Nanobody mutations at a mixed hydrophobic and charged site on alkyl hydroperoxide reductase

This site on a Bacteroidota alkyl hydroperoxide reductase places aromatic and aliphatic side chains among lysines and glutamates, across loop, helix and strand. A binder has to cover the nonpolar surface while leaving the neighboring charges either paired or solvated. All structures and outcomes here are computed, so each comparison is a model's prediction of binding and not a measurement.

Target sequence: MRTIKILLALAFFISNIDLNAQSLKIGDKAPELAYNSPKEEVLKLSSLKGKYVIIDFWASWCGPCRRENPNLVKTYNKFKKQKFENGSGLEVYSVSLDRKFSSWLKAMTDDKLFWEYHVSDLKGWQSDGASIYGVRSIPQTFVIDGEGIIVAKNLKGEELNAFLNSKIAK

Starting nanobody: EVQLVESGGGLVQAGGSLRLSCVASGIGANLNPMAWYRQPPGNERDWVATIFFRYAIYADSVKGRFTVSRDNAKNTLYLQMNSLEPEDTATYYCWDILNEIWGQGTLVTVSS

Folding the sequences together gives this model.
């Protein structure tokens, strides 16, 4: 009887791990993210319901991320007040894979990431958010609509702008 | 058009304090993001501080002595300057980052 209960517990545990590693697809509901800001306040992704959201996984040590950040800034400023078919306004929800608070904060400033939602658990590649979203390389982005549904993955620069233009309310 | 007007500068002894104000007006005026810069006599403008949403960031030379804040009801950006040193002598400017608009500046002179 003890061996049967242990086997069931292990099977349940293994199944839960596999579900957490599942790849997200367009049309999926975006999993919740709830991590500390630099002010040690928990910022929830779900609090942005009603807006289009770019979920951006990055780090201060990520060269390609740093090179893309100016484009993300331009996109944010262009669309932040825009009305879309399934949402009104655009926000960026930035998840940092930094391990050092100071490097994270300095990069936010240097790259002019002047929006409200910045979070990290400061665990680098052991980030819970990266695990939940199946992020194994950065930069990686997701676009969610006002209902929290994933509508695009890994768009950047002009492709991202063209996508957002196609979603403007008519 | 956005206009920025700084005030609160003056002569102060080393170790003293001043609070600078930057009043924003006009269509499109926004206190988010905003910055303070300073121009020492005979030198280029140096960044002092940036504020956006709940975050404030400072140049190393002023950390712990200067505090940036804002009052959205008064459309006013503030710079509280404590423990002033002769090296803080400069004309101080506020900068509207998105509109790329400078104020006219306010002179701070710190005597030894």
């Amino acid at each position: 009887m003890r061996t049967i209960k242990i086997l069931l517990a292990l099977a349940f545990f293994i199944s839960n791990i596999d579900l957490n590693a599942q790849s997200l697809k367009i049309g999926d509901k975006a999993p919740e993210l709830a991590y500390n800001s630099p002010k040690e306040e928990v910022l929830k992704l779900s609090s942005l319901k009603g807006k289009y959201v770019i979920i951006d996984f990055w780090a201060s040590w990520c060269g390609p991320c740093r090179r893309e950040n100016p484009n993300l800034v331009k996109t944010y400023n262009k669309f932040k007040k825009q009305k879309f078919e399934n949402g009104s306004g655009l926000e960026v929800y930035s998840v940092s894979l930094d391990r050092k608070f100071s490097s994270w904060l300095k990069a936010m400033t240097d790259d002019k990431l002047f929006w409200e939602y910045h979070v990290s658990d400061l665990k680098g590649w052991q980030s819970d958010g990266a695990s939940i979203y199946g992020v194994r390389s950065i930069p990686q982005t997701f676009v969610i609509d006002g209902e929290g549904i994933i509508v695009a993955k890994n768009l950047k620069g002009e492709e991202l702008n063209a996508f957002l233009n196609s979603k403007i309310a008519k | 058009e956005v206009q920025l007007v700084e005030s609160g500068g003056g002569l102060v002894q080393a170790g003293g304090s001043l609070r600078l104000s930057c009043v924003a007006s006009g269509i499109g005026a926004n206190l988010n993001p905003m910055a303070w810069y300073r121009q020492p006599p005979g030198n280029e403008r140096d960044w002092v501080a940036t504020i956006f949403f709940r975050y404030a960031i400072y140049a190393d030379s002023v950390k712990g002595r200067f505090t940036v804040s804002r009052d959205n009801a008064k459309n006013t950006l503030y710079l509280q300057m404590n423990s002033l040193e002769p090296e803080d002598t400069a004309t101080y400017y506020c900068w509207d980052i998105l509109n790329e608009i400078w104020g006219q500046g306010t002179l701070v002179t710190v005597s030894s």

Residues are numbered sequentially along each chain, without an antibody numbering scheme. At the start, binder P33 (CDR1), T50 and F52 (CDR2) and I97 (CDR3) surround target F114. Also in CDR2, F53 lies against target W115 and E116, Y55 covers target P38 and K39, and R54 forms salt bridges with target E41 and E116. All mutations are in the binder, and each design is made from and compared with the template, the best design so far.

F53→L gives much higher predicted affinity. Leucine contacts target W115 and E116, as phenylalanine does, but the interface shifts elsewhere. Binder framework residue W47 gains target L105 and K106, binder T50 gains a hydrogen bond to target T109, and binder R54 loses target K39. The smaller hydrophobic side chain may let the nanobody settle closer to the helix. This design becomes the template.

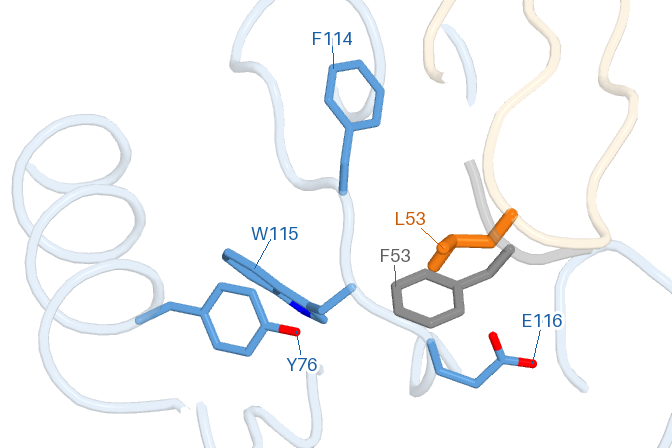
F53→L beside target F114, W115 and E116, with the old side chain gray, the new one orange and target residues blue. Here and below, any dashes link polar atoms that lie close in one sampled model; some don't hold up in repeat predictions, and the text doesn't count them.

F52→L + L53→V + E100→D scores far below the template, and the model finds no reliable pose. In the template, F52 rests on target M108 and F114, L53 on W115 and E116, and CDR3 residue E100 pairs with target K112. Every replacement is smaller and could fall short of its partner, but their effects cannot be separated.

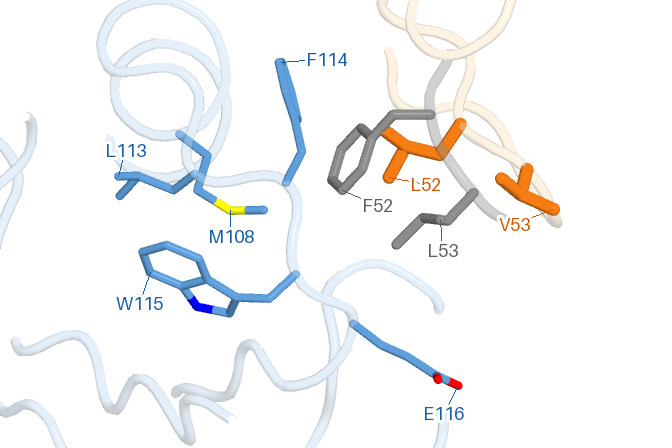
F52→L and L53→V near target M108, F114, W115 and E116.

I97→L has a strongly negative predicted effect, leaving the binder without a dependable placement. Isoleucine here touches target K112 and F114. Leucine is equally large and nonpolar but branches one carbon farther out, so its shape may fit poorly among this template's neighboring side chains.

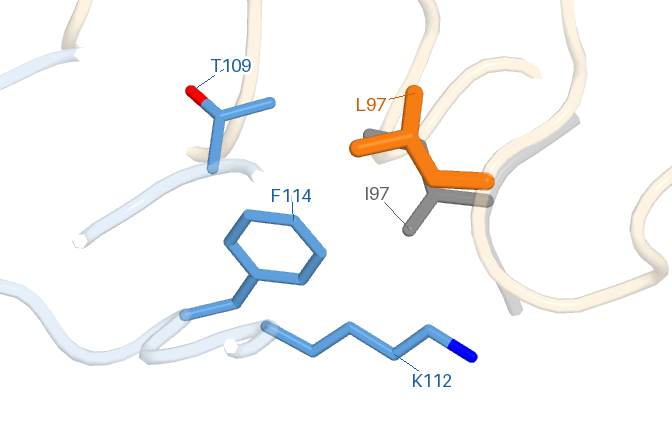
I97→L with target T109, K112 and F114.

With P33→D + T50→N + I97→S, binding is far less likely by the model, and no trustworthy complex emerges. P33 and I97 supply nonpolar contact with target F114, while T50 hydrogen-bonds to target T109. A carboxylate and a small hydroxyl side chain are plausibly poor partners for the phenyl ring, although no single mutation can be blamed.

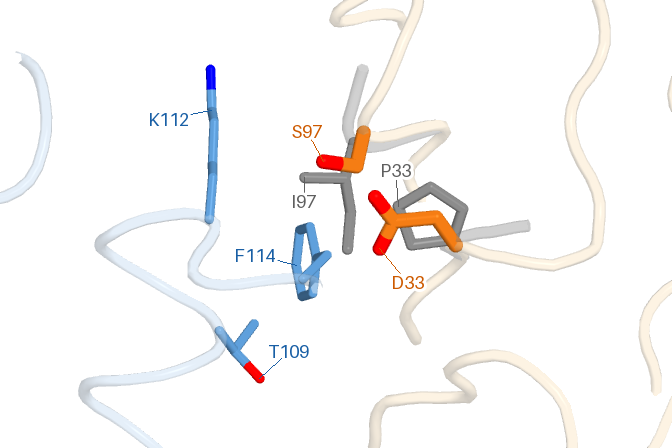
I97→S and P33→D laid onto the template's pose, near target T109, K112 and F114.

Y55→W lowers predicted affinity. Tryptophan keeps target P38, K39 and E116 and adds M108 and H118, but loses S37 and the tyrosine's hydrogen bond to the E116 backbone. Elsewhere, binder Y37 reaches target T109 and binder E100 lies closer along K112, while binder R54 no longer packs against E116. In this setting the larger ring apparently does not make up for what is lost, and tyrosine stays.

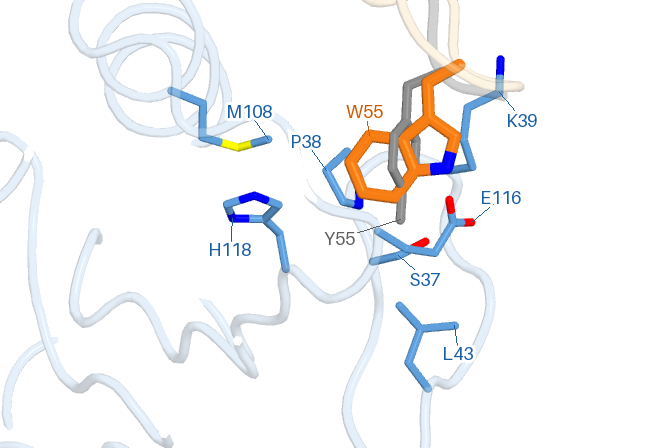
Y55→W among target S37, P38, K39, M108, E116 and H118.

F52→G scores far below the template, and its position on the target is unresolved. Glycine removes the ring that spans target M108 in the helix and F114 in the loop. The likely costs are a cavity between these hydrophobic residues and a more flexible CDR2.

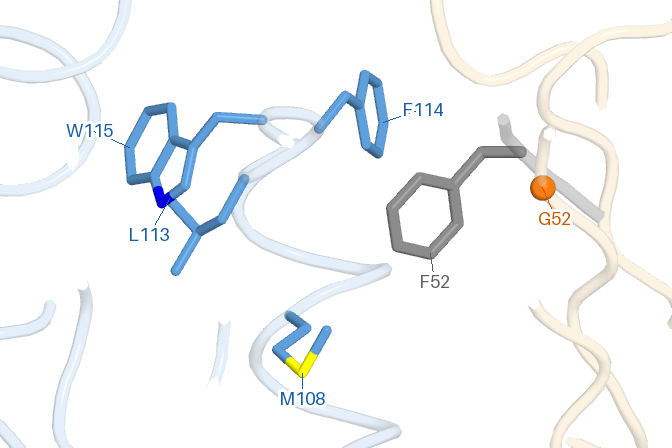
F52→G beside target M108, L113, F114 and W115.

For P33→N + L53→V + I97→L, predicted affinity is much lower, again without a credible pose. The design alters two partners of target F114 and shortens the side chain facing W115 and E116. I97→L is already unfavorable alone in this template, so the result says little about the other two mutations.

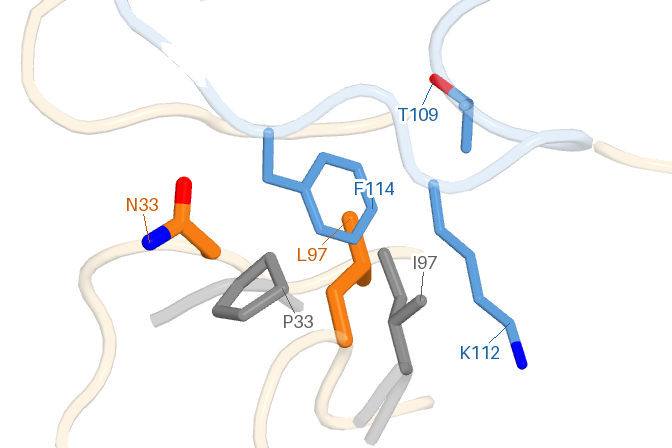
I97→L and P33→N near target T109, K112 and F114.

P33→N + Y55→W + I97→L scores above the template. N33 keeps contact with target F114, and L97 holds F114 while exchanging K112 for T109. W55 retains target S37, P38, K39 and E116 and adds H118, though the backbone hydrogen bond is gone. Binder F52 gains target T109 and H118, and binder L53 gains F114, whereas binder T50 loses T109 and W47 loses K106.

Since Y55→W and I97→L are each unfavorable alone, their predicted effects depend on context. Joint repacking around target F114 is a reasonable explanation, but no one mutation earns the credit. All three are carried into the new template.

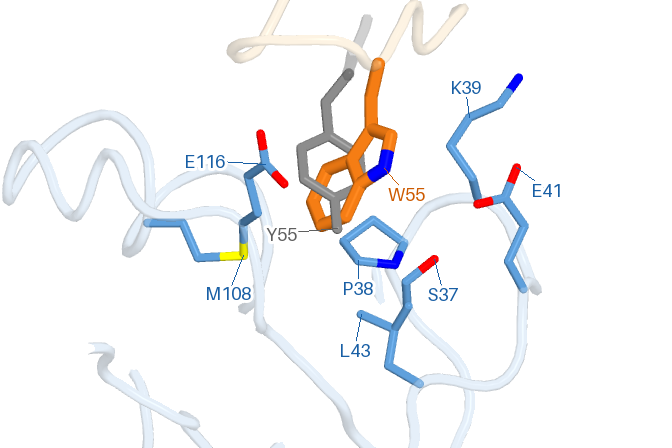
Y55→W near target S37, P38, K39, M108 and E116.

F52→V makes binding much less likely by the model, which cannot place the nanobody with confidence. F52 now touches target M108, T109, F114 and H118. Valine is hydrophobic but short, and its result alongside glycine's suggests that this position needs the reach and flat face of a ring.

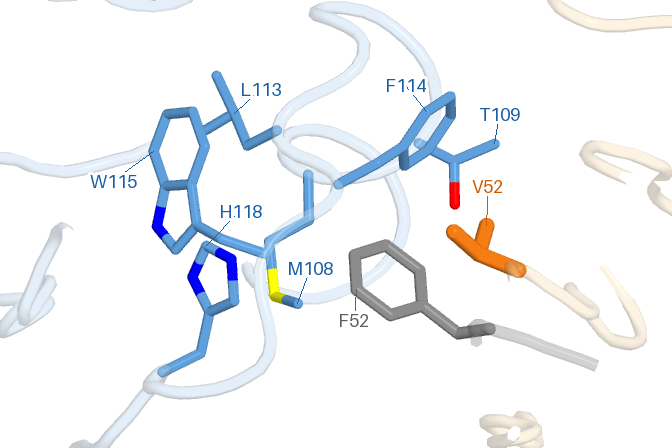
F52→V among target M108, T109, F114 and H118.

The predicted effect of W55→K is strongly negative, with no well-defined complex. The indole covers target S37, P38, K39, E116 and H118. Lysine could in principle pair with E116, but it offers little flat surface and brings a positive charge near target K39, either of which may explain the drop.

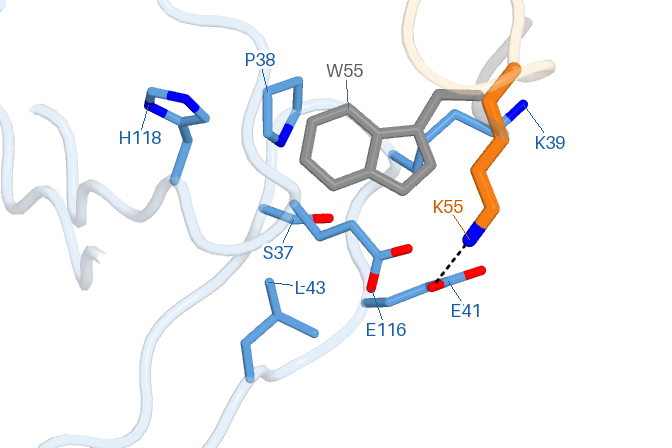
W55→K near target S37, P38, K39, E116 and H118.

L53→K also scores far below the template and yields no reliable pose. Leucine lies along target F114, W115 and E116. The nearby glutamate does not rescue lysine, perhaps because binder R54 already pairs with it and the rest of this patch suits a compact nonpolar group.

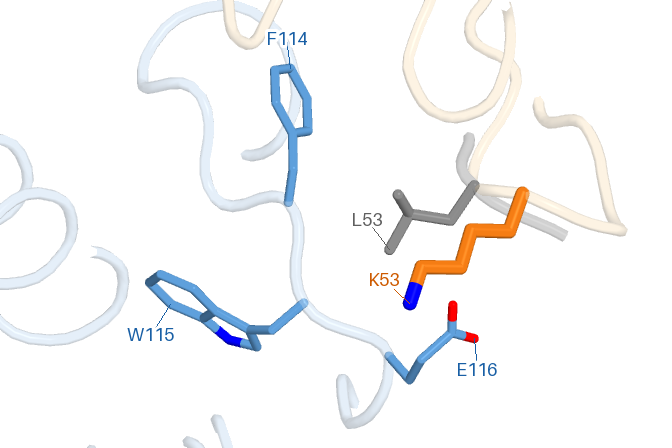
L53→K beside target F114, W115 and E116.

I57→L raises predicted affinity. This CDR2 residue keeps target L105 and trades F101 for P38 and K39. Moving the branch point appears to let it bridge the helix and the loop that binder W55 also covers. The mutation is kept in the template.

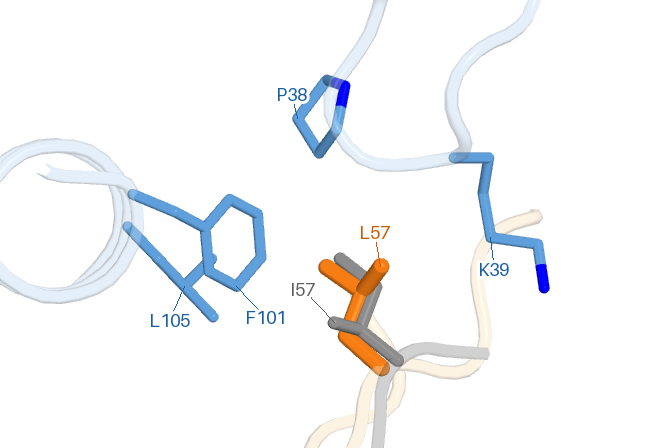
I57→L with target P38, K39, F101 and L105.

L53→V + W55→H + L97→M is far less likely to bind, by the model, and its placement is uncertain. It shrinks the side chains facing target W115 and P38 and puts a more flexible one against T109 and F114. Looser packing is a plausible cause. Every design containing V53 scores far below its template, but none tests that mutation alone.

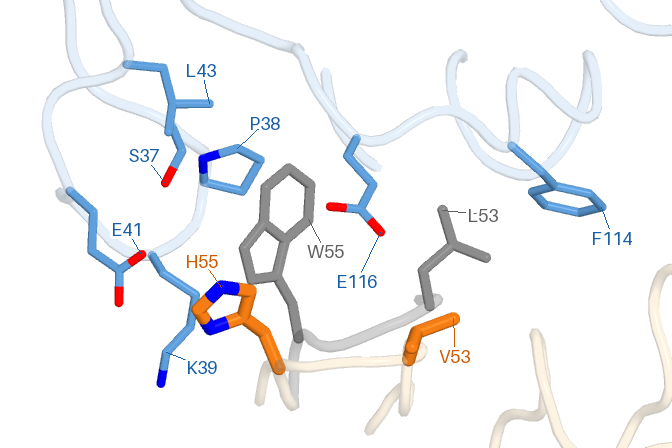
W55→H and L53→V laid onto the template's pose, near target P38, K39, F114 and E116.

N33→G + F52→P + R54→S gives much lower predicted affinity and no dependable complex. It removes a side chain touching target F114, the central aromatic ring, and the arginine that pairs with target E41 and E116. Proline may also distort CDR2. Because other replacements of F52 are so damaging alone, the value of the salt bridges cannot be read from this design.

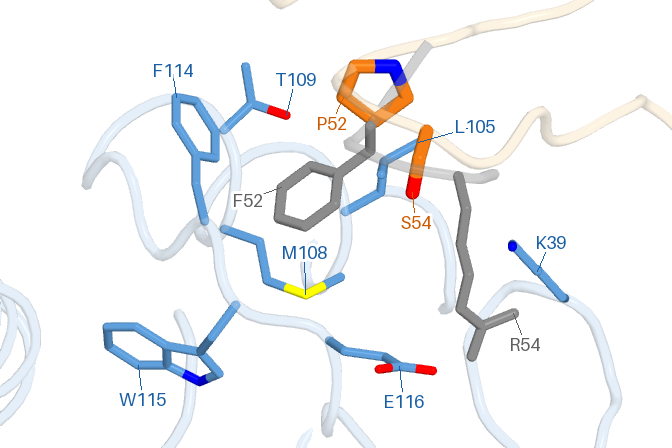
F52→P and R54→S near target K39, M108, T109, F114 and E116.

A59→N leaves predicted affinity about the same. Neither residue makes a persistent contact with the target at this CDR2 position, which probably explains why a larger, polar side chain is tolerated. The template keeps alanine.

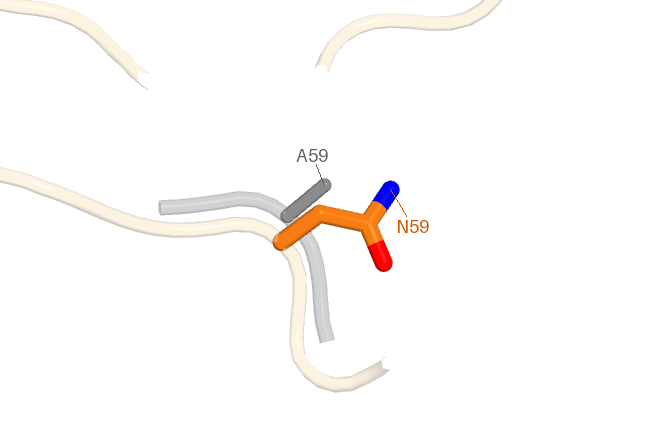
A59→N, with no target residue close enough to be drawn.

E100→D scores below the template. Aspartate preserves the salt bridge with target K112 but loses glutamate's packing against it. Binder F52 also loses target T109, and L57 loses P38 and K39, while binder Y37 gains T109 and a hydrogen bond to D110, and W47 regains K106. The shorter side chain may shift the nanobody at the expense of its CDR2 contacts. Glutamate is retained.

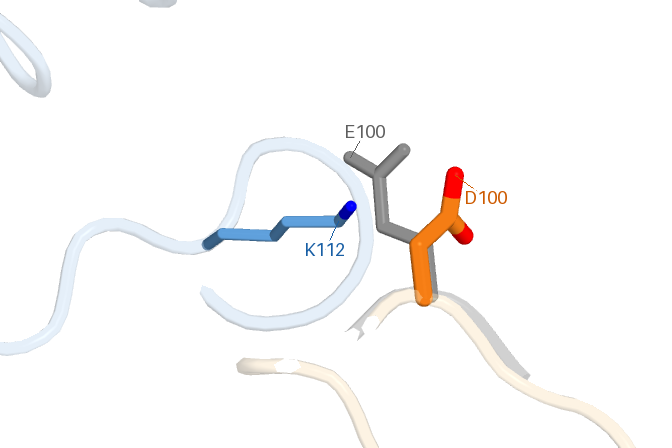
E100→D beside target K112, with the template binder laid onto the new pose.

The best design overall is the starting nanobody with P33→N + F53→L + Y55→W + I57→L + I97→L. Its predicted affinity is much higher than the start's, and its interface is modelled with confidence.

Final nanobody: EVQLVESGGGLVQAGGSLRLSCVASGIGANLNNMAWYRQPPGNERDWVATIFLRWALYADSVKGRFTVSRDNAKNTLYLQMNSLEPEDTATYYCWDLLNEIWGQGTLVTVSS

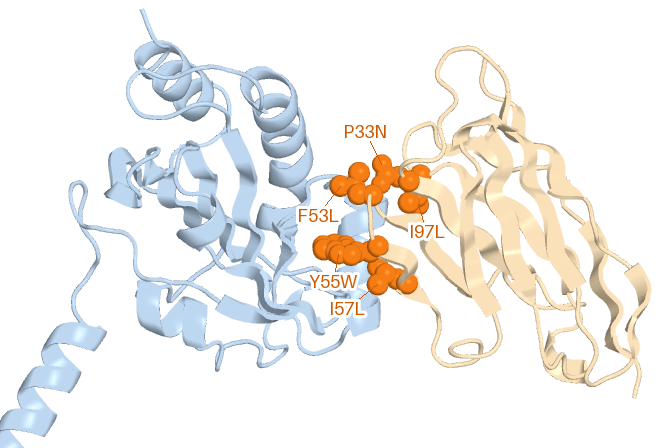
The whole final complex, with the target pale blue, the binder pale orange and side chains that differ from the start as orange spheres.

The predictions favor close packing around target F114, which binder N33, F52, L53, L97 and L98 all touch. Position 52 is best served by phenylalanine, which also reaches target M108, T109 and H118, and position 53 by leucine along W115 and E116. A large aromatic at 55 covers target P38 and K39, and leucine at 57 links that loop to L105, which binder W47 also contacts. W55 and L97 are favored as a set with N33, and neither helps when introduced alone.

Among the polar contacts, the predictions favor glutamate over aspartate at 100, pairing with target K112, which also hydrogen-bonds to the backbone of binder L98. Binder R54 pairs with target E41 and E116 in both the starting and final designs, although its contribution is not isolated. By the model, the changes to avoid are small side chains at 52, lysine at 53 or 55, and a return to phenylalanine at 53.